Interface swaps in an antibody Fv against a Halorussus VOC family protein

The target is a VOC family protein from Halorussus: MELREVAIFTDDVLTTTKFYERVVGEPEVAEESMALFDVEGVEVLVHETYDPVPGDLPCEDHYTFAVADVDEAFARLSETNLSVHREPADYDWGRSAYLRHPDGRIVEITSA

The starting Fv, numbered sequentially along each chain: VH: QVQLQQSGPRLVRPSQTLSLTCAISGDSVTNKAHFWSWIRQSPSRGLEWLGRTLYYKIQYNYYAVSVKSRITVNPDTSRNQFTLQLNSVTPEDTALYYCARLKFISFNSYVIEYWGQGTLVTVSS VL: QSALTQPASVSGSPGQSITISCTGTSSVLGDDNSVSWYQQHPDKAPKVLLYDDSKRASGVSSRFSGSKSGNTASLTISGLQAEDQADYHCSSDVEGIGTVFGGGTKLTVL

Backbone model:
């Protein structure tokens, strides 16, 4: 299991991007709605907030972990006190599932 | 080296959709470090940026206000290309169309690094 | 009507220096706007010369230099050569709008 992405949702993309630029160096891309930083193979995504509708990707800060088998990892994790936010599904970037920690935080599990 | 090869029809009738394709070699349309853009050029308006797309999990699209209601730029990941569709064209859309790859410079700022060869599109009855 | 104003034409003799101006309002061409310059020969696509006000693109001769002061950007070509005869376009990146181009300047080398 590897950390692949850190997603940060903000109403102020410019200020947040400038902050992370000082911490981790220049972004790969940055504009009014989003920025991407490559930190030793981990993507740091800064993204503007939006009002999500059912079926949208999470509009909340989260970590993404890559695993060898998303369905196997999801089945094992579903036996814990995590709740399902989105069941395993296929996306353009690969197979992913979303779980919610008991404290409300979201975790994405994605295919390697 | 990066090369951009354009294709598409050179004559379009008014009210129809203008469609162009830009094939990429030496890079990937899914390279999250690069935006892929369309620019056009006419004697009356000079160079005019139309829109750009970035692919990272989903596509991020940004369009010029002048065409925003009529334009779509889409990546085609299976063929490593991207397209321009401009709906409801008029003779004012007659121009030389370029595809391009953008290099990041600073926040909300990009330079047009590589240009396609250009496609002259005439909108006429 | 371009939001950036360039002279329609300039001319010079081989070996001379010439300057092409690009002027806008403070919201279009000011301290927070990144200016680029493109060279375009007849029947060819534009090619980037300068970006970020004064940085030269890879392989561009040091005869090309750029500056920005107030609401005016300038492209200077020193040691003018016959192959410098082309159209020159400035652009500015404007928050909320995107890339804006000048009307272009035709340089004639006499």
């Amino acid at each position: 299991m590897e950390l692949r992405e850190v997603a940060i949702f903000t109403d102020d993309v410019l200020t947040t991007t400038k902050f992370y630029e000082r911490v981790v160096g220049e972004p790969e891309v940055a504009e009014e709605s989003m920025a991407l930083f490559d930190v030793e193979g981990v993507e740091v995504l800064v993204h503007e907030t939006y009002d999500p509708v059912p079926g949208d990707l999470p509009c909340e800060d989260h970590y993404t972990f890559a695993v060898a088998d998303v369905d196997e990892a999801f089945a094992r994790l579903s036996e814990t006190n995590l709740s399902v936010h989105r069941e395993p599904a296929d996306y353009d970037w690969g197979r992913s599932a979303y779980l919610r920690h008991p404290d409300g935080r979201i975790v994405e599990i994605t295919s390697a | 080296q990066v090369q951009l090869q354009q294709s598409g029809p050179r004559l379009v009738r008014p009210s129809q959709t203008l469609s162009l394709t830009c094939a990429i070699s030496g890079d990937s349309v899914t390279n999250k470090a690069h935006f892929w853009s369309w620019i056009r050029q006419s004697p009356s308006r000079g160079l005019e940026w139309l829109g750009r797309t970035l692919y990272y999990k989903i596509q991020y699209n940004y369009y010029a206000v002048s065409v925003k209601s009529r334009i779509t730029v889409n990546p085609d990941t299976s063929r490593n290309q991207f397209t321009l569709q401009l709906n409801s064209v008029t003779p004012e859309d007659t121009a030389l169309y370029y595809c391009a790859r953008l290099k990041f410079i600073s926040f909300n700022s990009y330079v047009i690094e590589y240009w396609g060869q250009g496609t002259l599109v005439t909108v006429s009855s | 009507q371009s939001a950036l104003t360039q002279p329609a034409s300039v001319s010079g003799s081989p070996g001379q220096s010439i300057t092409i101006s690009c002027t806008g309002t403070s919201s279009v061409l000011g301290d927070d706007n990144s200016v680029s310059w493109y060279q375009q020969h007849p029947d060819k696509a534009p090619k980037v010369l300068l970006y970020d006000d004064s940085k030269r693109a890879s392989g561009v001769s040091s005869r090309f230099s750029g500056s920005k002061s107030g609401n005016t950007a300038s492209l200077t070509i020193s040691g003018l050569q016959a192959e410098d005869q082309a159209d020159y376009h400035c652009s500015s990146d404007v928050e909320g709008i995107g890339t804006v181009f000048g009307g272009g300047t035709k340089l004639t080398v006499l």

Every structure and outcome here reflects how a structure prediction model sees the interface, and none is a laboratory measurement.

Trial 1. Heavy-chain F107I + light-chain E95Y comes out ahead of the starting design in the prediction. Light-chain E95 sits against target E32, and tyrosine removes that like-charge pairing while also reaching target L14. The smaller heavy-chain I107 trades a broad footprint for target helix residues T17 and E21, and heavy-chain N108 loses its backbone hydrogen bond to target A30. Relief of repulsion is a plausible cause, though neither swap is isolated. This design becomes the template, the running best on which further swaps are made.

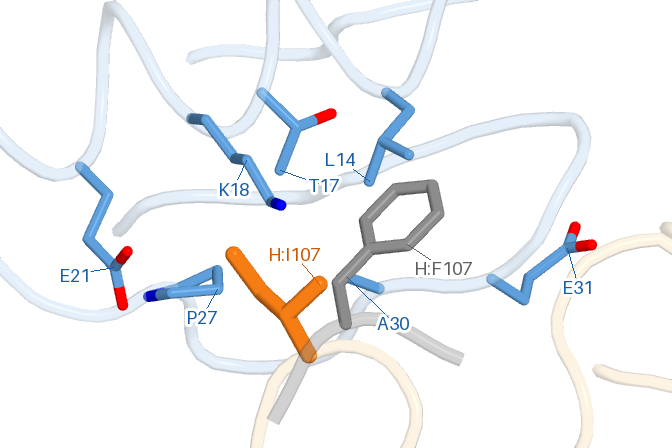
Heavy-chain F107I, with the old side chain gray, the new one orange, and target residues including L14, T17 and E21 blue. Throughout, dashed lines are the polar contacts of just the one model drawn; a bond that most other predictions lack is treated as absent in the text.

Trial 2. With heavy-chain A33T + light-chain D93Y, computed binding goes up. Neither original residue engages the target consistently. Now heavy-chain T33 rests against target E28, while light-chain Y93 lies against target E32 and hydrogen-bonds to it. Exchanging another carboxylate for a hydrogen-bond donor probably suits this acidic surface. Both swaps join the template.

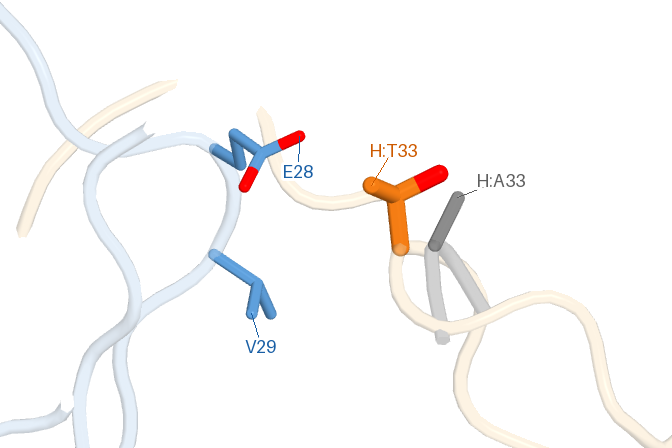
Heavy-chain A33T beside target E28 and V29.

Trial 3. Heavy-chain F35L + Q59P leaves the prediction about level. The heavy-chain F35 ring covers target V29 and E31, whereas leucine only grazes V29. Heavy-chain L54 picks up target E31, which may compensate. Heavy-chain position 59 stays out of the interface, and the template is unchanged.

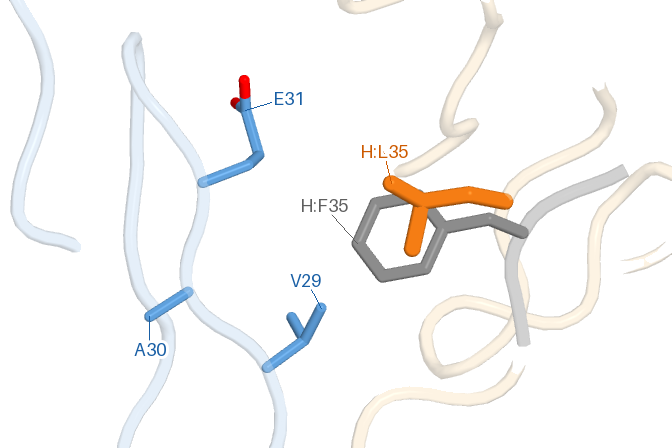
Heavy-chain F35L with target V29, A30 and E31.

Trial 4. Computed binding rises with heavy-chain Q59P + S109N + Y110F + light-chain A57P. Only heavy-chain position 110 meets the target, and removing its hydroxyl costs a hydrogen bond to the backbone of target A30, leaving a marginal contact. The contacts do not explain the gain. All four swaps are carried forward in the template.

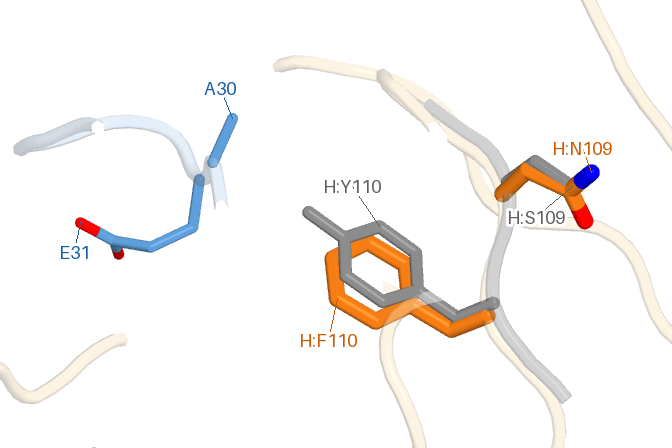
Heavy-chain Y110F + S109N near target A30 and E31.

Trial 5. Heavy-chain Y60E + F110Y + light-chain V94K + Y95V falls behind in the prediction and is dropped. Heavy-chain E60 keeps the tyrosine's contacts with target M34 and H47 and adds hydrogen bonds, but brings negative charge close to target E31. Light-chain V95 still reaches target L14 and E32, and light-chain K94 remains peripheral. Repulsion may outweigh the restored bond between heavy-chain Y110 and target A30.

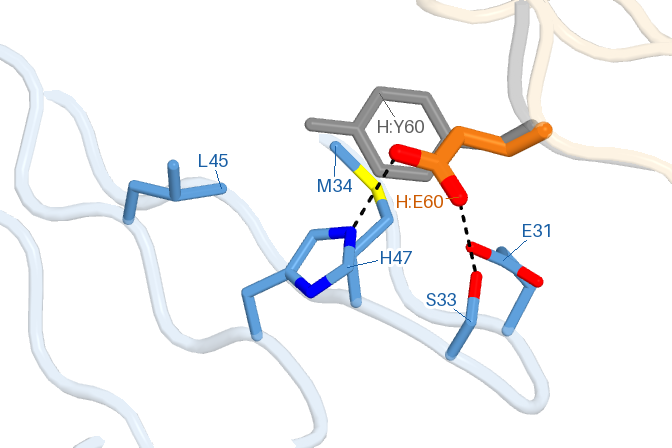
Heavy-chain Y60E among target E31, S33, M34 and H47.

Trial 6. After heavy-chain Y55F + F110R, computed binding holds steady. Heavy-chain position 55 gives up a faint contact with target D92, and the arginine hydrogen-bonds to the backbone of target A30. Taken with trial 4, this suggests that the bond counts for little. The template stays.

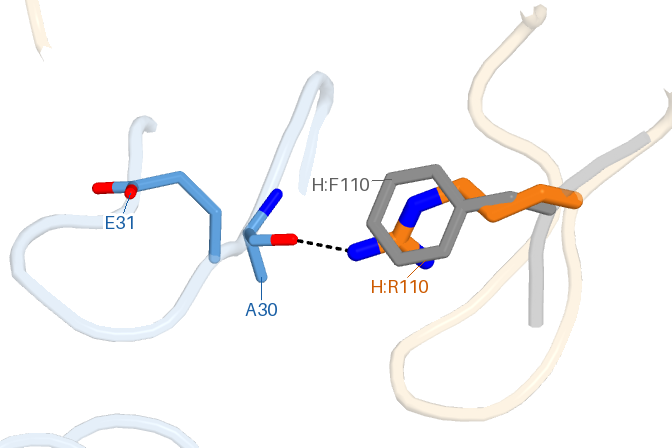
Heavy-chain F110R beside target A30 and E31.

Trial 7. Heavy-chain R52E + L54F + F104S + light-chain Y95I comes out far behind in the prediction. Heavy-chain R52 forms salt bridges with target E31 and E32, and glutamate replaces them with a like charge near E31. Heavy-chain F104 lies along target P27 through A30, where serine offers only a backbone hydrogen bond. Light-chain I95 loses target L14, while heavy-chain F54 adds target L36. The charge reversal and the lost CDR-H3 ring are the likeliest causes, and nothing is kept.

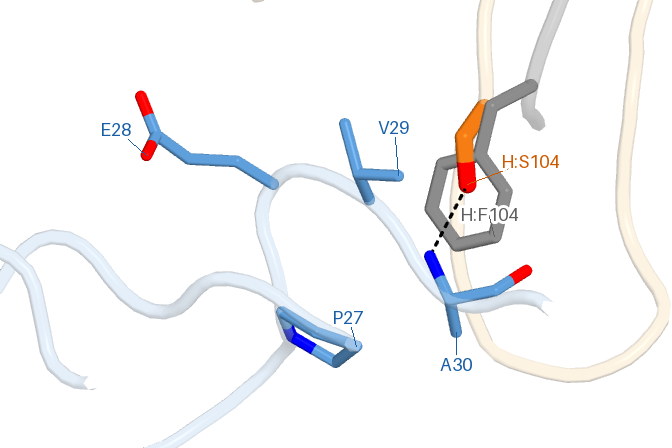
Heavy-chain F104S with target P27, E28, V29 and A30.

Trial 8. The prediction scarcely moves with heavy-chain T33G + F35L, so the template stands. Glycine removes the threonine's light touch on target E28 and V29, and leucine again retreats from target E31 and skims V29. Neither contact appears essential.

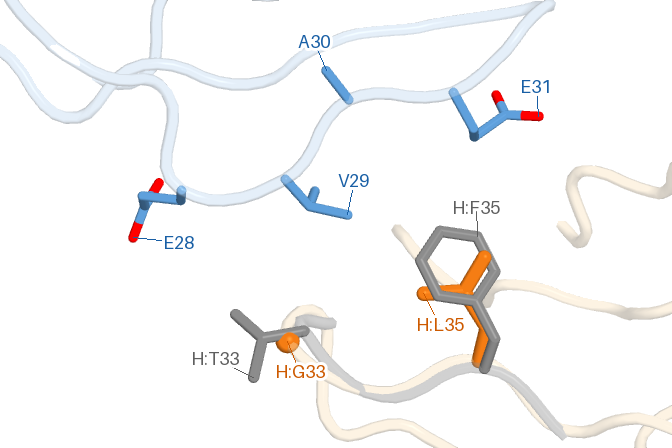
Heavy-chain T33G + F35L near target E28, V29 and E31.

Trial 9. Heavy-chain K32N + light-chain Y95R roughly ties with the template in the prediction. Asparagine forfeits the lysine's salt bridges to target E28 and E43. Light-chain R95 keeps the tyrosine's contacts with target L14 and E32 and adds hydrogen bonds to the target backbone at E31 and E32. A loss and a gain may cancel, or both may be minor. Neither swap is retained.

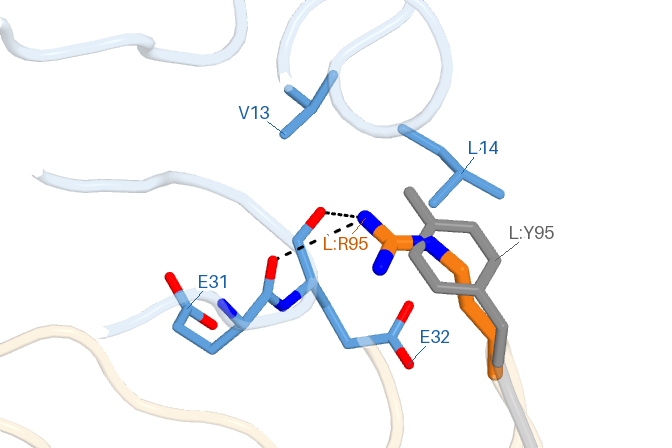
Light-chain Y95R with target V13, L14, E31 and E32.

Trial 10. Computed binding is essentially unchanged by heavy-chain F104Y + I107Y. Heavy-chain Y104 covers target P27 through A30 as phenylalanine does, suggesting that either ring serves. Heavy-chain position 107 shifts its contacts along the target helix, from T17 to L14 and K18. The template remains.

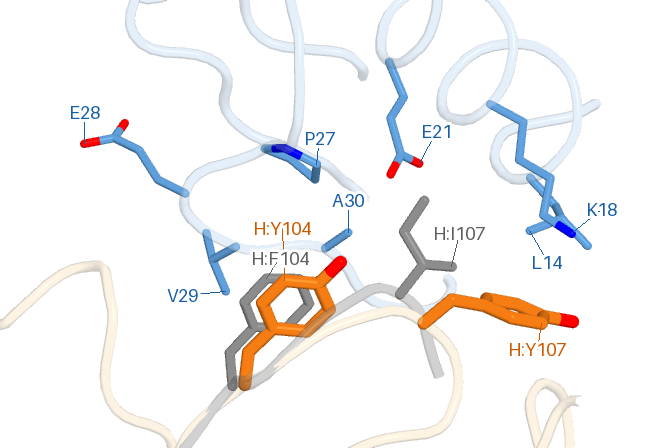
Heavy-chain F104Y + I107Y with target L14, K18 and P27 through A30.

Trial 11. Heavy-chain I107F + E113D comes out about even in the prediction and is not adopted. The restored phenylalanine touches target L14 and K18 as well as the isoleucine's partner, T17. Heavy-chain position 113 makes no lasting contact with either side chain. Wider coverage of the helix brings no evident benefit.

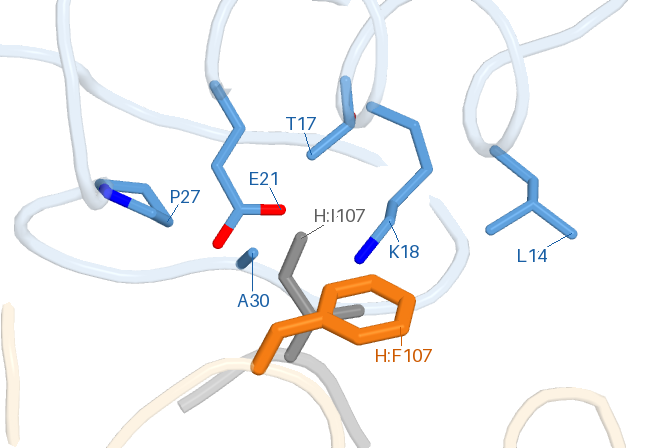
Heavy-chain I107F beside target L14, T17 and K18.

Trial 12. With heavy-chain F35L + I107F, computed binding stays about the same. Leucine again only brushes target V29, and phenylalanine exchanges target T17 for L14 and K18. Heavy-chain L54 and light-chain Y95 both gain contact with target E31, perhaps filling in for the ring lost from CDR-H1. The template is kept.

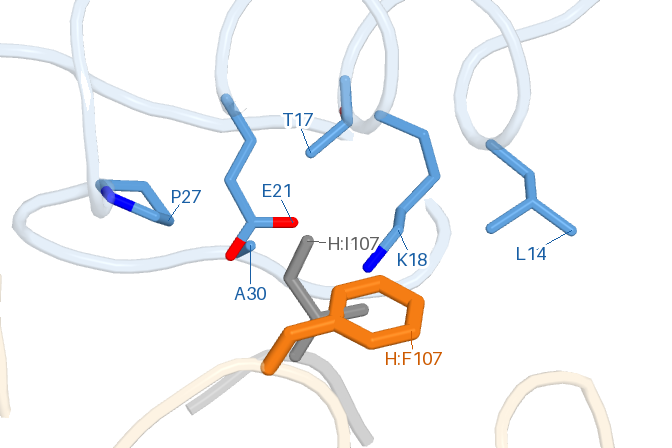
Heavy-chain I107F near target L14, K18 and E21.

Trial 13. Heavy-chain F35K + L54G sends computed binding down. Lysine forms a salt bridge with target E31 but lets go of V29, and glycine removes the leucine's contacts with target V29 and M34. Since leucine is tolerated at heavy-chain position 35, the likely problem is stripping nonpolar cover from both positions at once, or losing heavy-chain L54 itself. The pair is discarded.

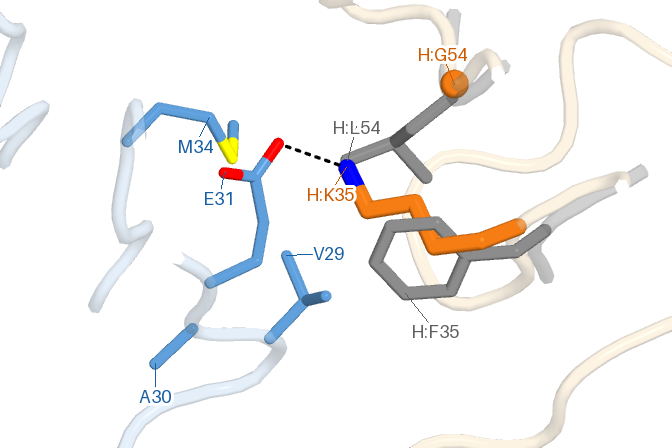
Heavy-chain F35K + L54G with target V29, E31 and M34.

Trial 14. Heavy-chain I107F + light-chain Y95K trails the template in the prediction and is set aside. Phenylalanine broadens its position's contacts, but light-chain K95 loses target L14 and hardly reaches E32, and heavy-chain R52 loses its bridge to target E32. Designs with heavy-chain I107F are level in trials 11 and 12, which casts suspicion on the lysine. Lost packing fits better than charge as the reason, since arginine keeps that packing and is tolerated in trial 9.

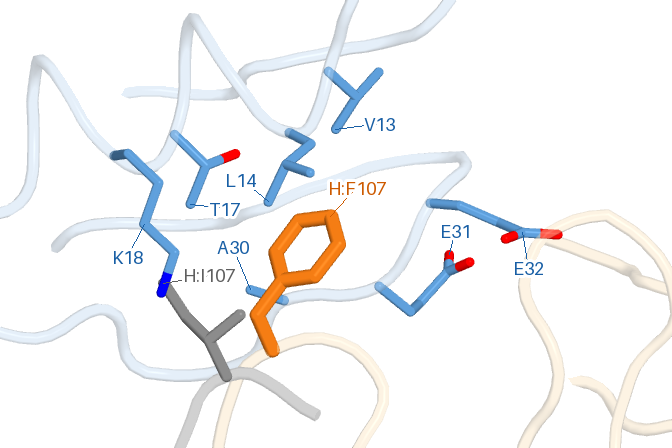
Heavy-chain I107F among target L14, T17, A30, E31 and E32.

Trial 15. Computed binding goes down with light-chain Y93K + G98K. Light-chain K93 bridges to target E31 but abandons the tyrosine's hold on E32, and light-chain K98 finds no stable partner. Heavy-chain R52 also loses its bridge to target E32 and its packing against E31. Extra positive charge seems to disturb an existing network, even on an acidic surface. The template is unchanged.

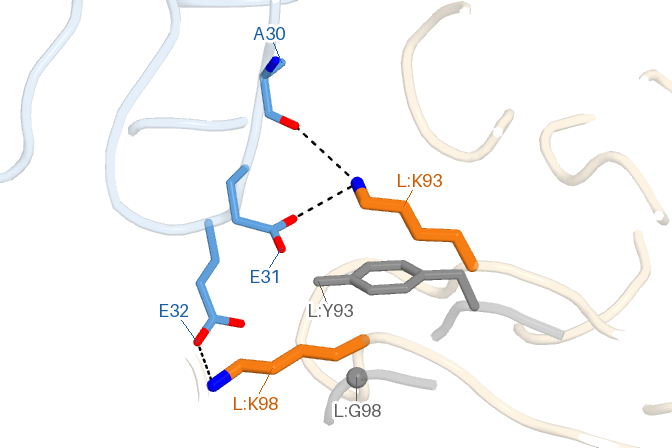
Light-chain Y93K + G98K near target A30, E31 and E32.

Trial 16. Heavy-chain F35R + F104V lands far behind in the prediction. In the template, both rings lie against target V29 and together span P27 through E31. The variant cannot be placed reliably on the target, so its contacts are unknown. Loss of that aromatic cover is a reasonable inference, though the two swaps cannot be separated.

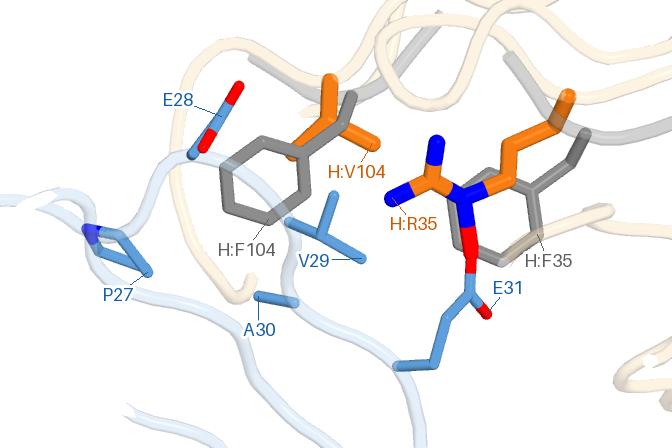
Heavy-chain F35R + F104V with target P27 through E31.

The best design overall is the template from trial 4, which comes out far ahead of the start and has a confidently predicted interface. It carries heavy-chain A33T + Q59P + F107I + S109N + Y110F and light-chain A57P + D93Y + E95Y.

Its sequence: VH: QVQLQQSGPRLVRPSQTLSLTCAISGDSVTNKTHFWSWIRQSPSRGLEWLGRTLYYKIPYNYYAVSVKSRITVNPDTSRNQFTLQLNSVTPEDTALYYCARLKFISINNFVIEYWGQGTLVTVSS VL: QSALTQPASVSGSPGQSITISCTGTSSVLGDDNSVSWYQQHPDKAPKVLLYDDSKRPSGVSSRFSGSKSGNTASLTISGLQAEDQADYHCSSYVYGIGTVFGGGTKLTVL

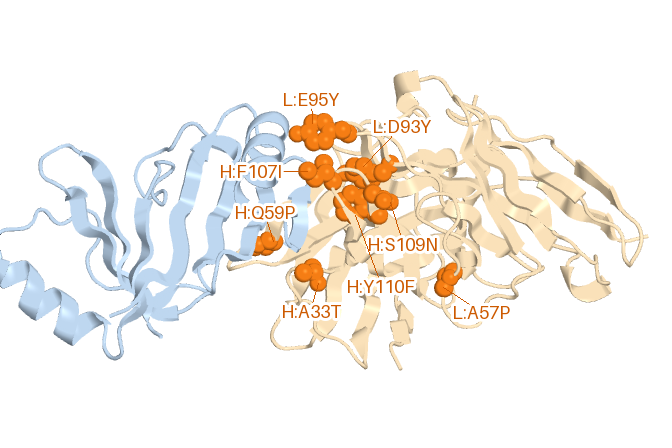
The final complex, with the target pale blue, the binder pale orange and side chains that differ from the start as orange spheres.

The predictions favor a binder that covers target P27 through A30 with an aromatic ring at heavy-chain position 104, either phenylalanine or tyrosine. They also favor nonpolar side chains at heavy-chain positions 35 and 54, over target V29 and M34. Target E31 and E32 appear best served by heavy-chain R52, a hydrogen-bonding tyrosine at light-chain position 93, and a light-chain residue 95 that spans target L14 and E32, such as tyrosine or arginine. Heavy-chain Y60 covers target M34 and H47, while heavy-chain Y56 and K57 engage target E5 but are never varied. Heavy-chain positions 33, 107 and 110 look permissive.

Because the swaps come in groups, these assignments remain inferences. The predictions argue against acidic side chains near target E31 and E32, small residues at heavy-chain position 104, and lysines that gain a salt bridge at the expense of existing packing.